The starting nanobody had no reliably modelled position on its target, Trafficking protein particle complex subunit 2-like protein from Dictyostelium discoideum. The structures and binding effects described here are plausible, but all were computed and none measured.

Target sequence: MKKIVCVAIVGKGNNPLFIQDFSSSITDENKLKLHYIVHCSLDIIEDKPGSNKKLPSDMYLGLLYPTEDYKVYGYLTNTKIKFIIVVLDTSDIKDSDLKLFFKRLQTLFINTTSNPFYKPNSKVESKKFLQEVTNLVPSL

Starting nanobody: QLQLVESGGGLVQAGGSLRLSCTASGSVNIMGWFRQGPGKEREFVAYIFIRYGTTYYADSVKGRFTISRDNAKNTLYLQMNSLKSEDTAVYYCAALVGPYSLEAVWGKGTRVTVSS

The two are predicted to dock like this:
């Protein structure tokens, strides 16, 4: 059973670069909820200590906030790219597993954005990237 | 209890324009428009995240529709240009007010009919 219902990548200007719904019930109301969760996560990330300052390295933010049905986890790069995952509010997931997942997601993102045809800070529309993220989701 | 009231629907010829309005009775965090065409499921049209002003559009309406908000009037707008017959639908305003429950509040809808 997939634990991850959404993966989002948000640029340093708080512009969405990638939002993908992985839930078992894909409805337009559910899409509104997931987009809302992602935007609420930006507020929480901006309020974290050090988030607005020069970062020495990438930073696992841990649990950003729970909702009734989900838990939301974050990761902030030293370039201010935000990775956000939304998971079902189920039994505990170890921080070590979440850190590994974010590092793997970051590697996929770096690989796809290192393409010379990729315009920096733009939407990630690669089908290969989507497939790679889709294959990564069950590993959690 | 939050209430959403839509207005601005009507009959319009293809290629024409309409502007929909939605007034919220209280504080909202995100507002958007959905629509339900004849014999179709309700589908997403556009949303705006109030704090950042971030907007999102369905591919079918990009470049033709513009979502905006008047914060002083607590009112959401949908400017619909270059209307097509496939835009015929009941248009619903929706809002989310709290991050924990994620419960959506829906308006009653306003009907848009695009004639050829």
């Amino acid at each position: 059973m997939k634990k991850i219902v959404c993966v989002a990548i948000v640029g340093k200007g708080n512009n969405p670069l990638f939002i993908q719904d992985f839930s078992s019930s894909i409805t337009d109301e559910n899409k509104l909820k997931l987009h809302y969760i992602v935007h609420c996560s930006l507020d929480i990330i901006e309020d974290k200590p050090g988030s607005n300052k020069k970062l020495p390295s990438d930073m696992y933010l841990g649990l950003l906030y729970p909702t009734e049905d989900y838990k939301v986890y974050g990761y902030l790069t030293n370039t201010k790219i935000k990775f956000i995952i939304v998971v079902l509010d189920t039994s505990d997931i170890k921080d070590s597993d979440l850190k590994l997942f974010f590092k793997r997601l970051q590697t996929l993102f770096i690989n796809t954005t290192s393409n010379p045809f990729y315009k920096p800070n733009s939407k990630v529309e690669s089908k290969k990237f989507l497939q790679e993220v889709t294959n990564l989701v069950p590993s959690l | 209890q939050l209430q959403l009231v839509e207005s601005g629907g009507g009959l319009v010829q293809a290629g024409g324009s309409l502007r929909l309005s939605c007034t919220a009775s209280g504080s909202v965090n995100i507002m958007g428009w959905f629509r339900q065409g004849p014999g179709k499921e309700r589908e997403f049209v556009a949303y705006i995240f109030i704090r950042y002003g971030t907007t999102y559009y369905a591919d079918s309406v990009k470049g033709r529709f513009t979502i905006s908000r008047d914060n002083a009037k607590n009112t959401l707008y949908l400017q619909m240009n270059s209307l097509k017959s496939e835009d015929t639908a009941v248009y619903y305003c929706a809002a989310l007010v709290g991050p924990y429950s994620l419960e959506a509040v829906w308006g009653k809808g306003t009907r848009v009919t695009v004639s050829s």

Numbering runs sequentially along each chain, without an antibody scheme. All mutations were in the binder, and each variant was built on and compared with the reference, the best design up to that point.

## Variant 1

N29Y/Y47N/L102Y was predicted to be harmful. It put tyrosines into CDR1 and CDR3 and removed one at the edge of CDR2. Neither this variant nor the start could be placed with confidence, so no contacts explained the difference. The start remained the reference.

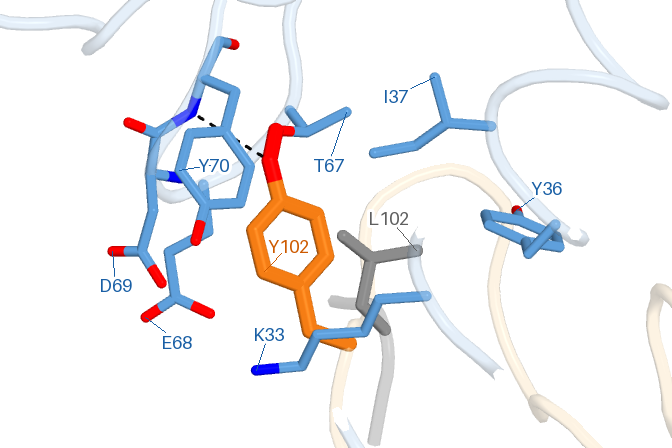
L102Y near target K33, Y36, I37 and E68, with the old side chain gray, the new one orange and target residues blue. The close-ups each come from a single predicted structure, whose polar contacts are dashed; the discussion ignores those that don't recur across predictions.

## Variant 2

With N29R/L102I/A104F, predicted affinity rose sharply, and this became the reference. The nanobody now sat against a helical stretch of the target. Its R29 formed a salt bridge with target D43 and lay against Y36 and C40. In CDR3, I102 met target K33, Y36 and I37, while F104 covered target E29, L32 and K33. Charge pairing and added nonpolar burial probably both contributed, though no single mutation could be credited.

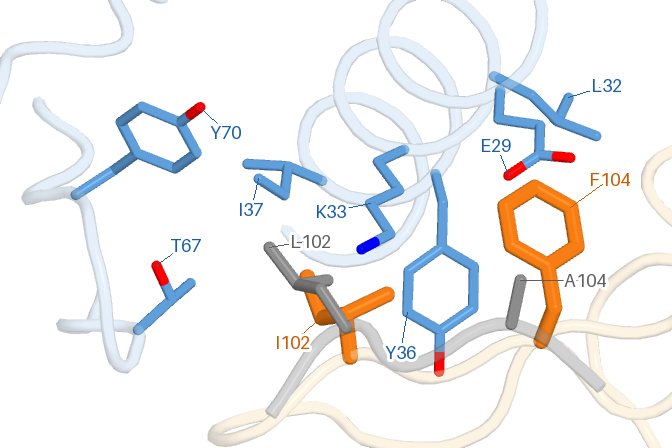
L102I and A104F with target E29, L32, K33, Y36 and I37.

## Variant 3

Predicted binding was greatly reduced by Y47L/Y52L. In the reference, binder Y47 had touched target L32 and hydrogen-bonded to H35, while binder Y52 had rested on target N14, H39 and L42 and hydrogen-bonded to D43. The variant had no dependable placement. Leucine offers neither ring nor hydroxyl, which suggested that at least one tyrosine mattered.

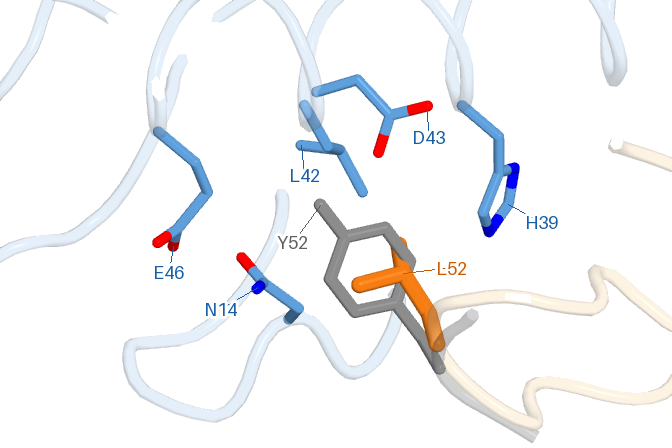
Y52L with target N14, H39, L42 and D43.

## Variant 4

The F49Q/G98I/I102A variant was predicted to bind far more weakly, and its position became uncertain. Binder F49 had leaned on target H39, and the G98 backbone had hydrogen-bonded to target Y36. Alanine removed most of the side chain that had met target K33, Y36 and I37. Lost packing or a crowded CDR3 could have been responsible.

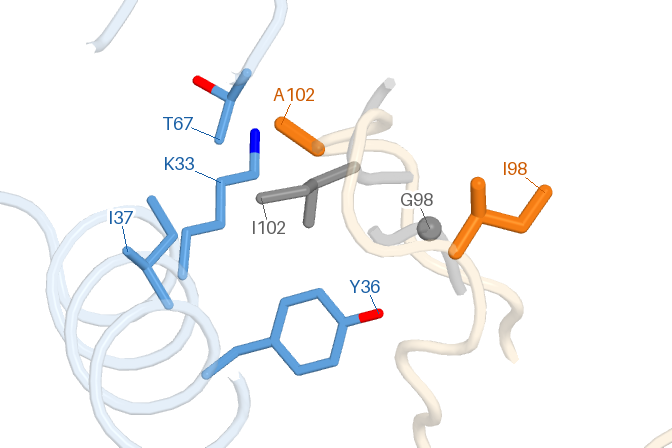
I102A and G98I with target K33, Y36 and I37.

## Variant 5

G98D alone lowered predicted affinity. The backbone hydrogen bond to target Y36 survived, and binder P99 gained contact with target C40. However, binder F34 lost its packing with target D28, Y47 its packing with target H35, and R51 its salt bridge to target D47. Glycine may allow a loop shape that seats the rest of the nanobody better.

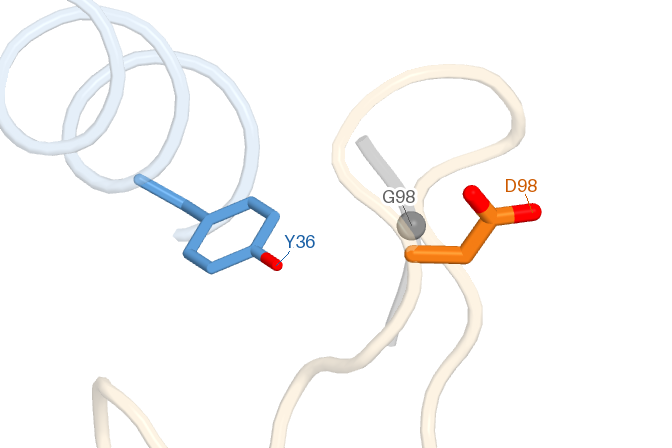
G98D beside target Y36.

## Variant 6

S101N was predicted to be harmless, with no clear gain. Serine had hydrogen-bonded to E68 in a target loop, whereas asparagine only grazed it, and binder W106 lost target E29. New contacts, from binder Y52 to target E46 and the L42 backbone and from binder Y56 to target P16, may have compensated. Variant 2 stayed the reference.

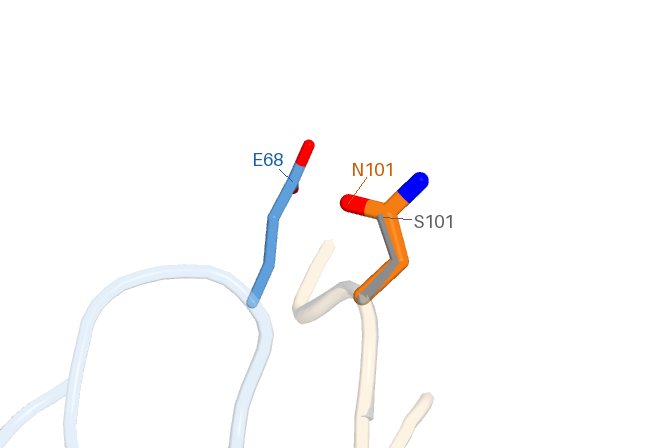
S101N beside target E68.

## Variant 7

Y56S/Y100R left predicted binding essentially unchanged and was not kept. Binder position 56 gave up its contact with target H35. Binder R100 no longer lay against target E68, but retained both the packing with T67 and the main-chain hydrogen bond to E68. That bond needs no particular side chain, which may explain the tolerance.

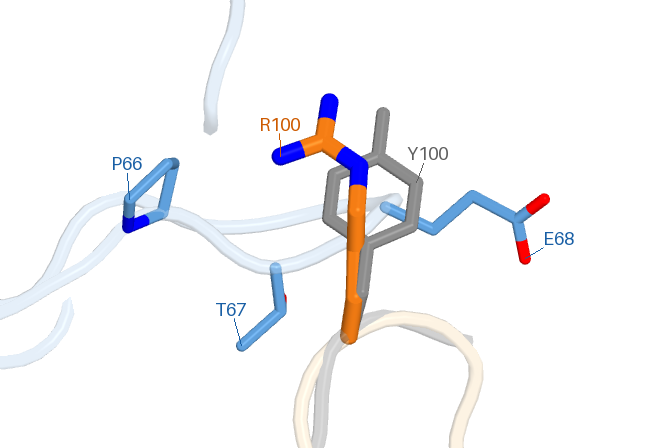
Y100R with target P66, T67 and E68.

## Variant 8

R51Y/P99L was predicted to be slightly helpful and became the reference. Binder L99 settled on target C40, whereas proline had touched target Y65. Binder Y51 made no lasting contact, forfeiting arginine's salt bridges to target D43 and D47. Also lost were the Y52 hydrogen bond to target D43 and the packing of F34 and I102 with target D28 and K33, respectively. Leucine's nonpolar fit may have outweighed these losses, but this pair alone could not establish that.

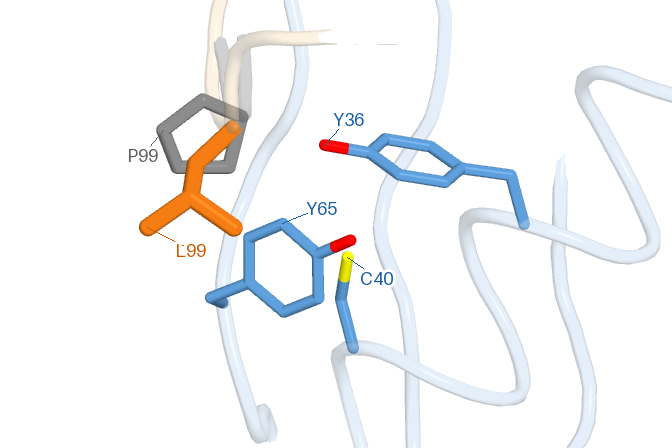
P99L with target Y36, C40 and Y65.

## Variant 9

Predicted affinity fell steeply with F49S/V97I/F104R. Binder S49 hydrogen-bonded to target H39 but no longer reached H35, and I97, like valine, only brushed target Y36. Binder R104 hydrogen-bonded to target N30 and the E29 backbone while losing the ring's contacts with target L32 and K33. Binder I30 also left target L32. The new polar bonds apparently could not replace the nonpolar packing.

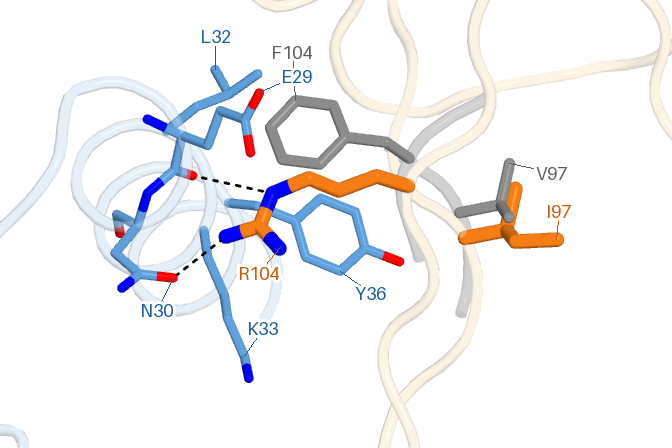
F104R and V97I with target E29, N30, L32, K33 and Y36.

## Variant 10

F49L/T55W/L99I was predicted to be neutral, so variant 8 remained the reference. Binder L49 only skimmed target P16 and H39, W55 found no stable partner, and I99 faced target Y65 instead of C40. Added packing by binder R29, F34 and Y100, against target H39, D28 and P66 respectively, may have offset the thinner contact at position 49.

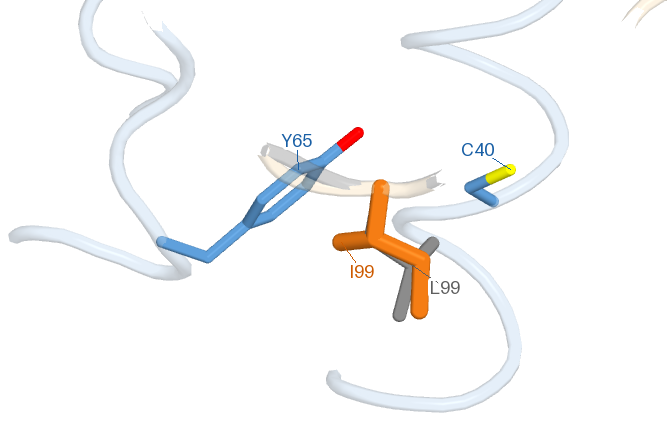
L99I with target C40 and Y65.

## Variant 11

With F49S/I102V/F104Y, the nanobody was predicted to bind more weakly. Its V102 and Y104 kept their predecessors' partners and added hydrogen bonds to target K33 and E29, so their contacts did not explain the decline. Binder S49 traded packing against target H35 and H39 for a hydrogen bond to H39, and binder I30 again lost target L32. Serine was a plausible cause, though never tested alone.

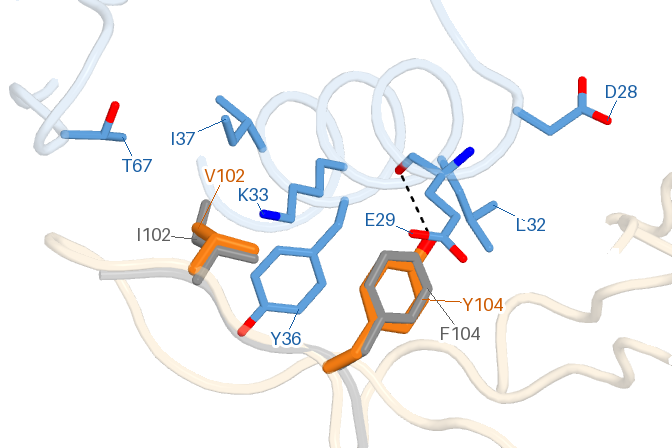
F104Y and I102V with target E29, L32, K33, Y36 and I37.

## Variant 12

L96F/L99V/I102W was predicted to be very harmful, leaving no trustworthy model of the complex. Binder L96 had nestled against target L32, K33 and Y36, with I102 on target Y36 and I37 and L99 on target C40. Two larger rings may have overfilled the space around target Y36, although shortening position 99 could also have contributed.

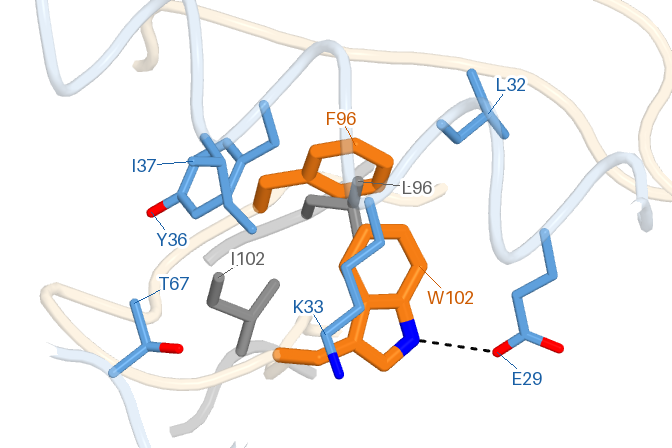
I102W and L96F with target L32, K33, Y36 and I37.

## Variant 13

The reversion Y51R slightly improved predicted binding and was carried forward. Where tyrosine had lacked a steady partner, arginine restored the salt bridges to target D43 and D47, and binder Y52 regained its hydrogen bond to target D43. A positive charge seemed to suit this acidic patch. The new reference differed from variant 2 only by P99L, pointing to leucine as the source of variant 8's small gain.

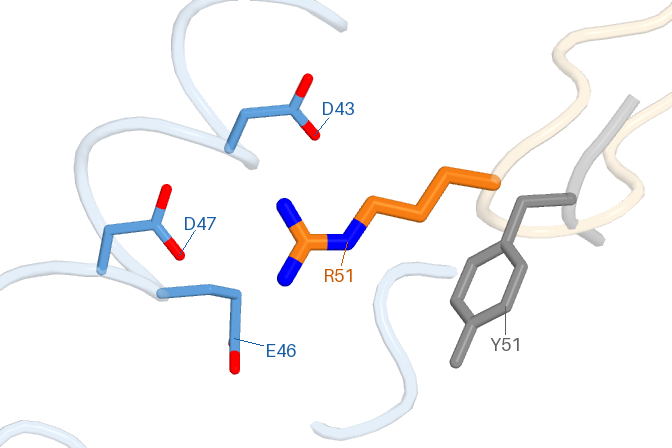
Y51R with target D43, E46 and D47.

## Variant 14

L96I/L99R/I102L reduced predicted binding. Binder I96 and L102 retained the earlier partners, but R99 lay against target Y65 instead of C40. Binder R29 lost target C40 too, while binder Y56 picked up target K31. Uncovering the cysteine or introducing a charge may have been costly; moving position 99 toward target Y65 had itself been tolerated in variant 10.

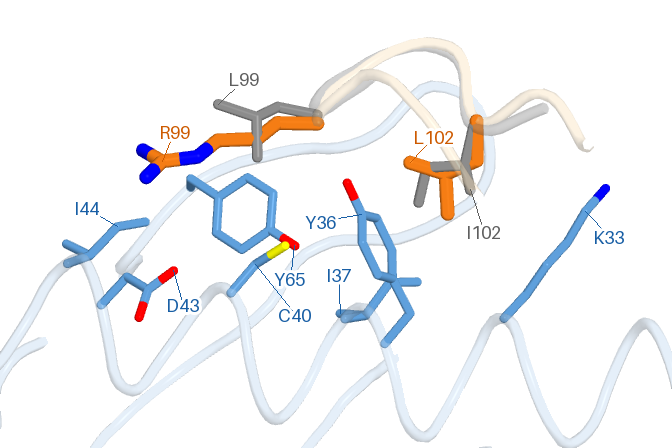
L99R and I102L with target Y36, I37, C40 and Y65.

## Variant 15

Y52R/G98D brought a large fall in predicted affinity, and the nanobody could no longer be positioned reliably. Its Y52 had contacted target N14 and L42 and hydrogen-bonded to D43, while the G98 backbone had bonded to target Y36. Since G98D alone had done less damage in an earlier reference, replacing the tyrosine probably added to the harm, despite the acidic residues nearby.

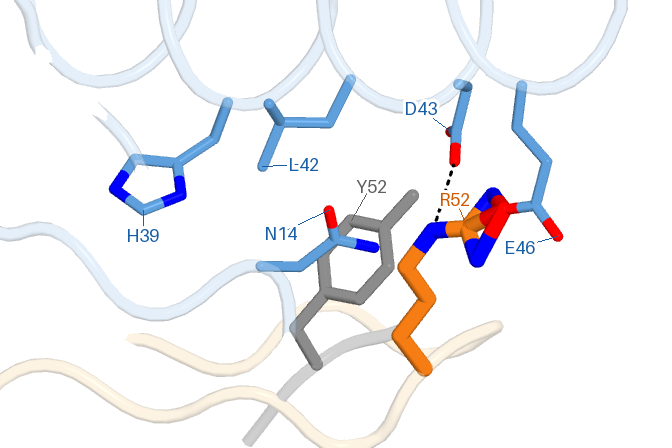
Y52R with target N14, L42, D43 and E46.

## The resulting design

Variant 13 was the best overall. It carried N29R/P99L/L102I/A104F, had a confidently modelled interface, and was predicted to bind far more tightly than the start.

Final nanobody: QLQLVESGGGLVQAGGSLRLSCTASGSVRIMGWFRQGPGKEREFVAYIFIRYGTTYYADSVKGRFTISRDNAKNTLYLQMNSLKSEDTAVYYCAALVGLYSIEFVWGKGTRVTVSS

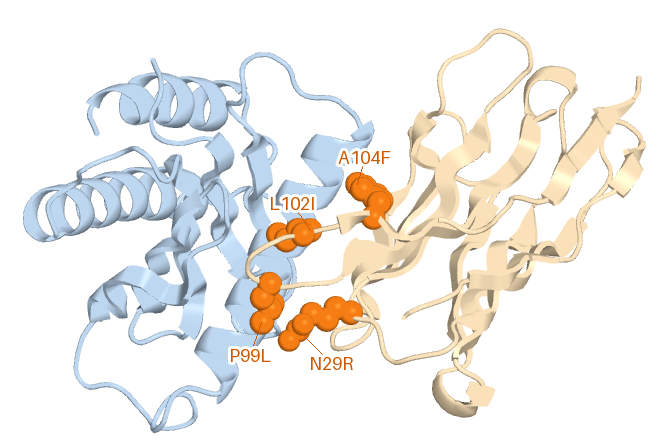
The final complex, with the target pale blue, the binder pale orange and side chains that differ from the start as orange spheres.

## What the predictions favored

The predictions favored nonpolar cover along the target's helical surface at L32, K33, Y36, I37 and C40, supplied by medium-sized aliphatic side chains at binder positions 96, 99 and 102 and phenylalanine at 104. At the acidic end of that surface they favored arginine, with binder R29 pairing with target D43 and binder R51 with both target D43 and D47.

The preferred designs also kept binder tyrosines at 47 and 52 for combined packing and hydrogen bonding, a hydrophobic residue at 49, and glycine at 98. Binder positions 55, 56, 100 and 101 tolerated the substitutions tried.

The predictions disfavored aspartate at binder position 98. They also disfavored variants with large rings at 96 and 102, alanine at 102, a polar residue at 49, arginine at 99 or 104, or replacement of Y47 or Y52, although those warnings came from combined mutations and are less certain for any one position.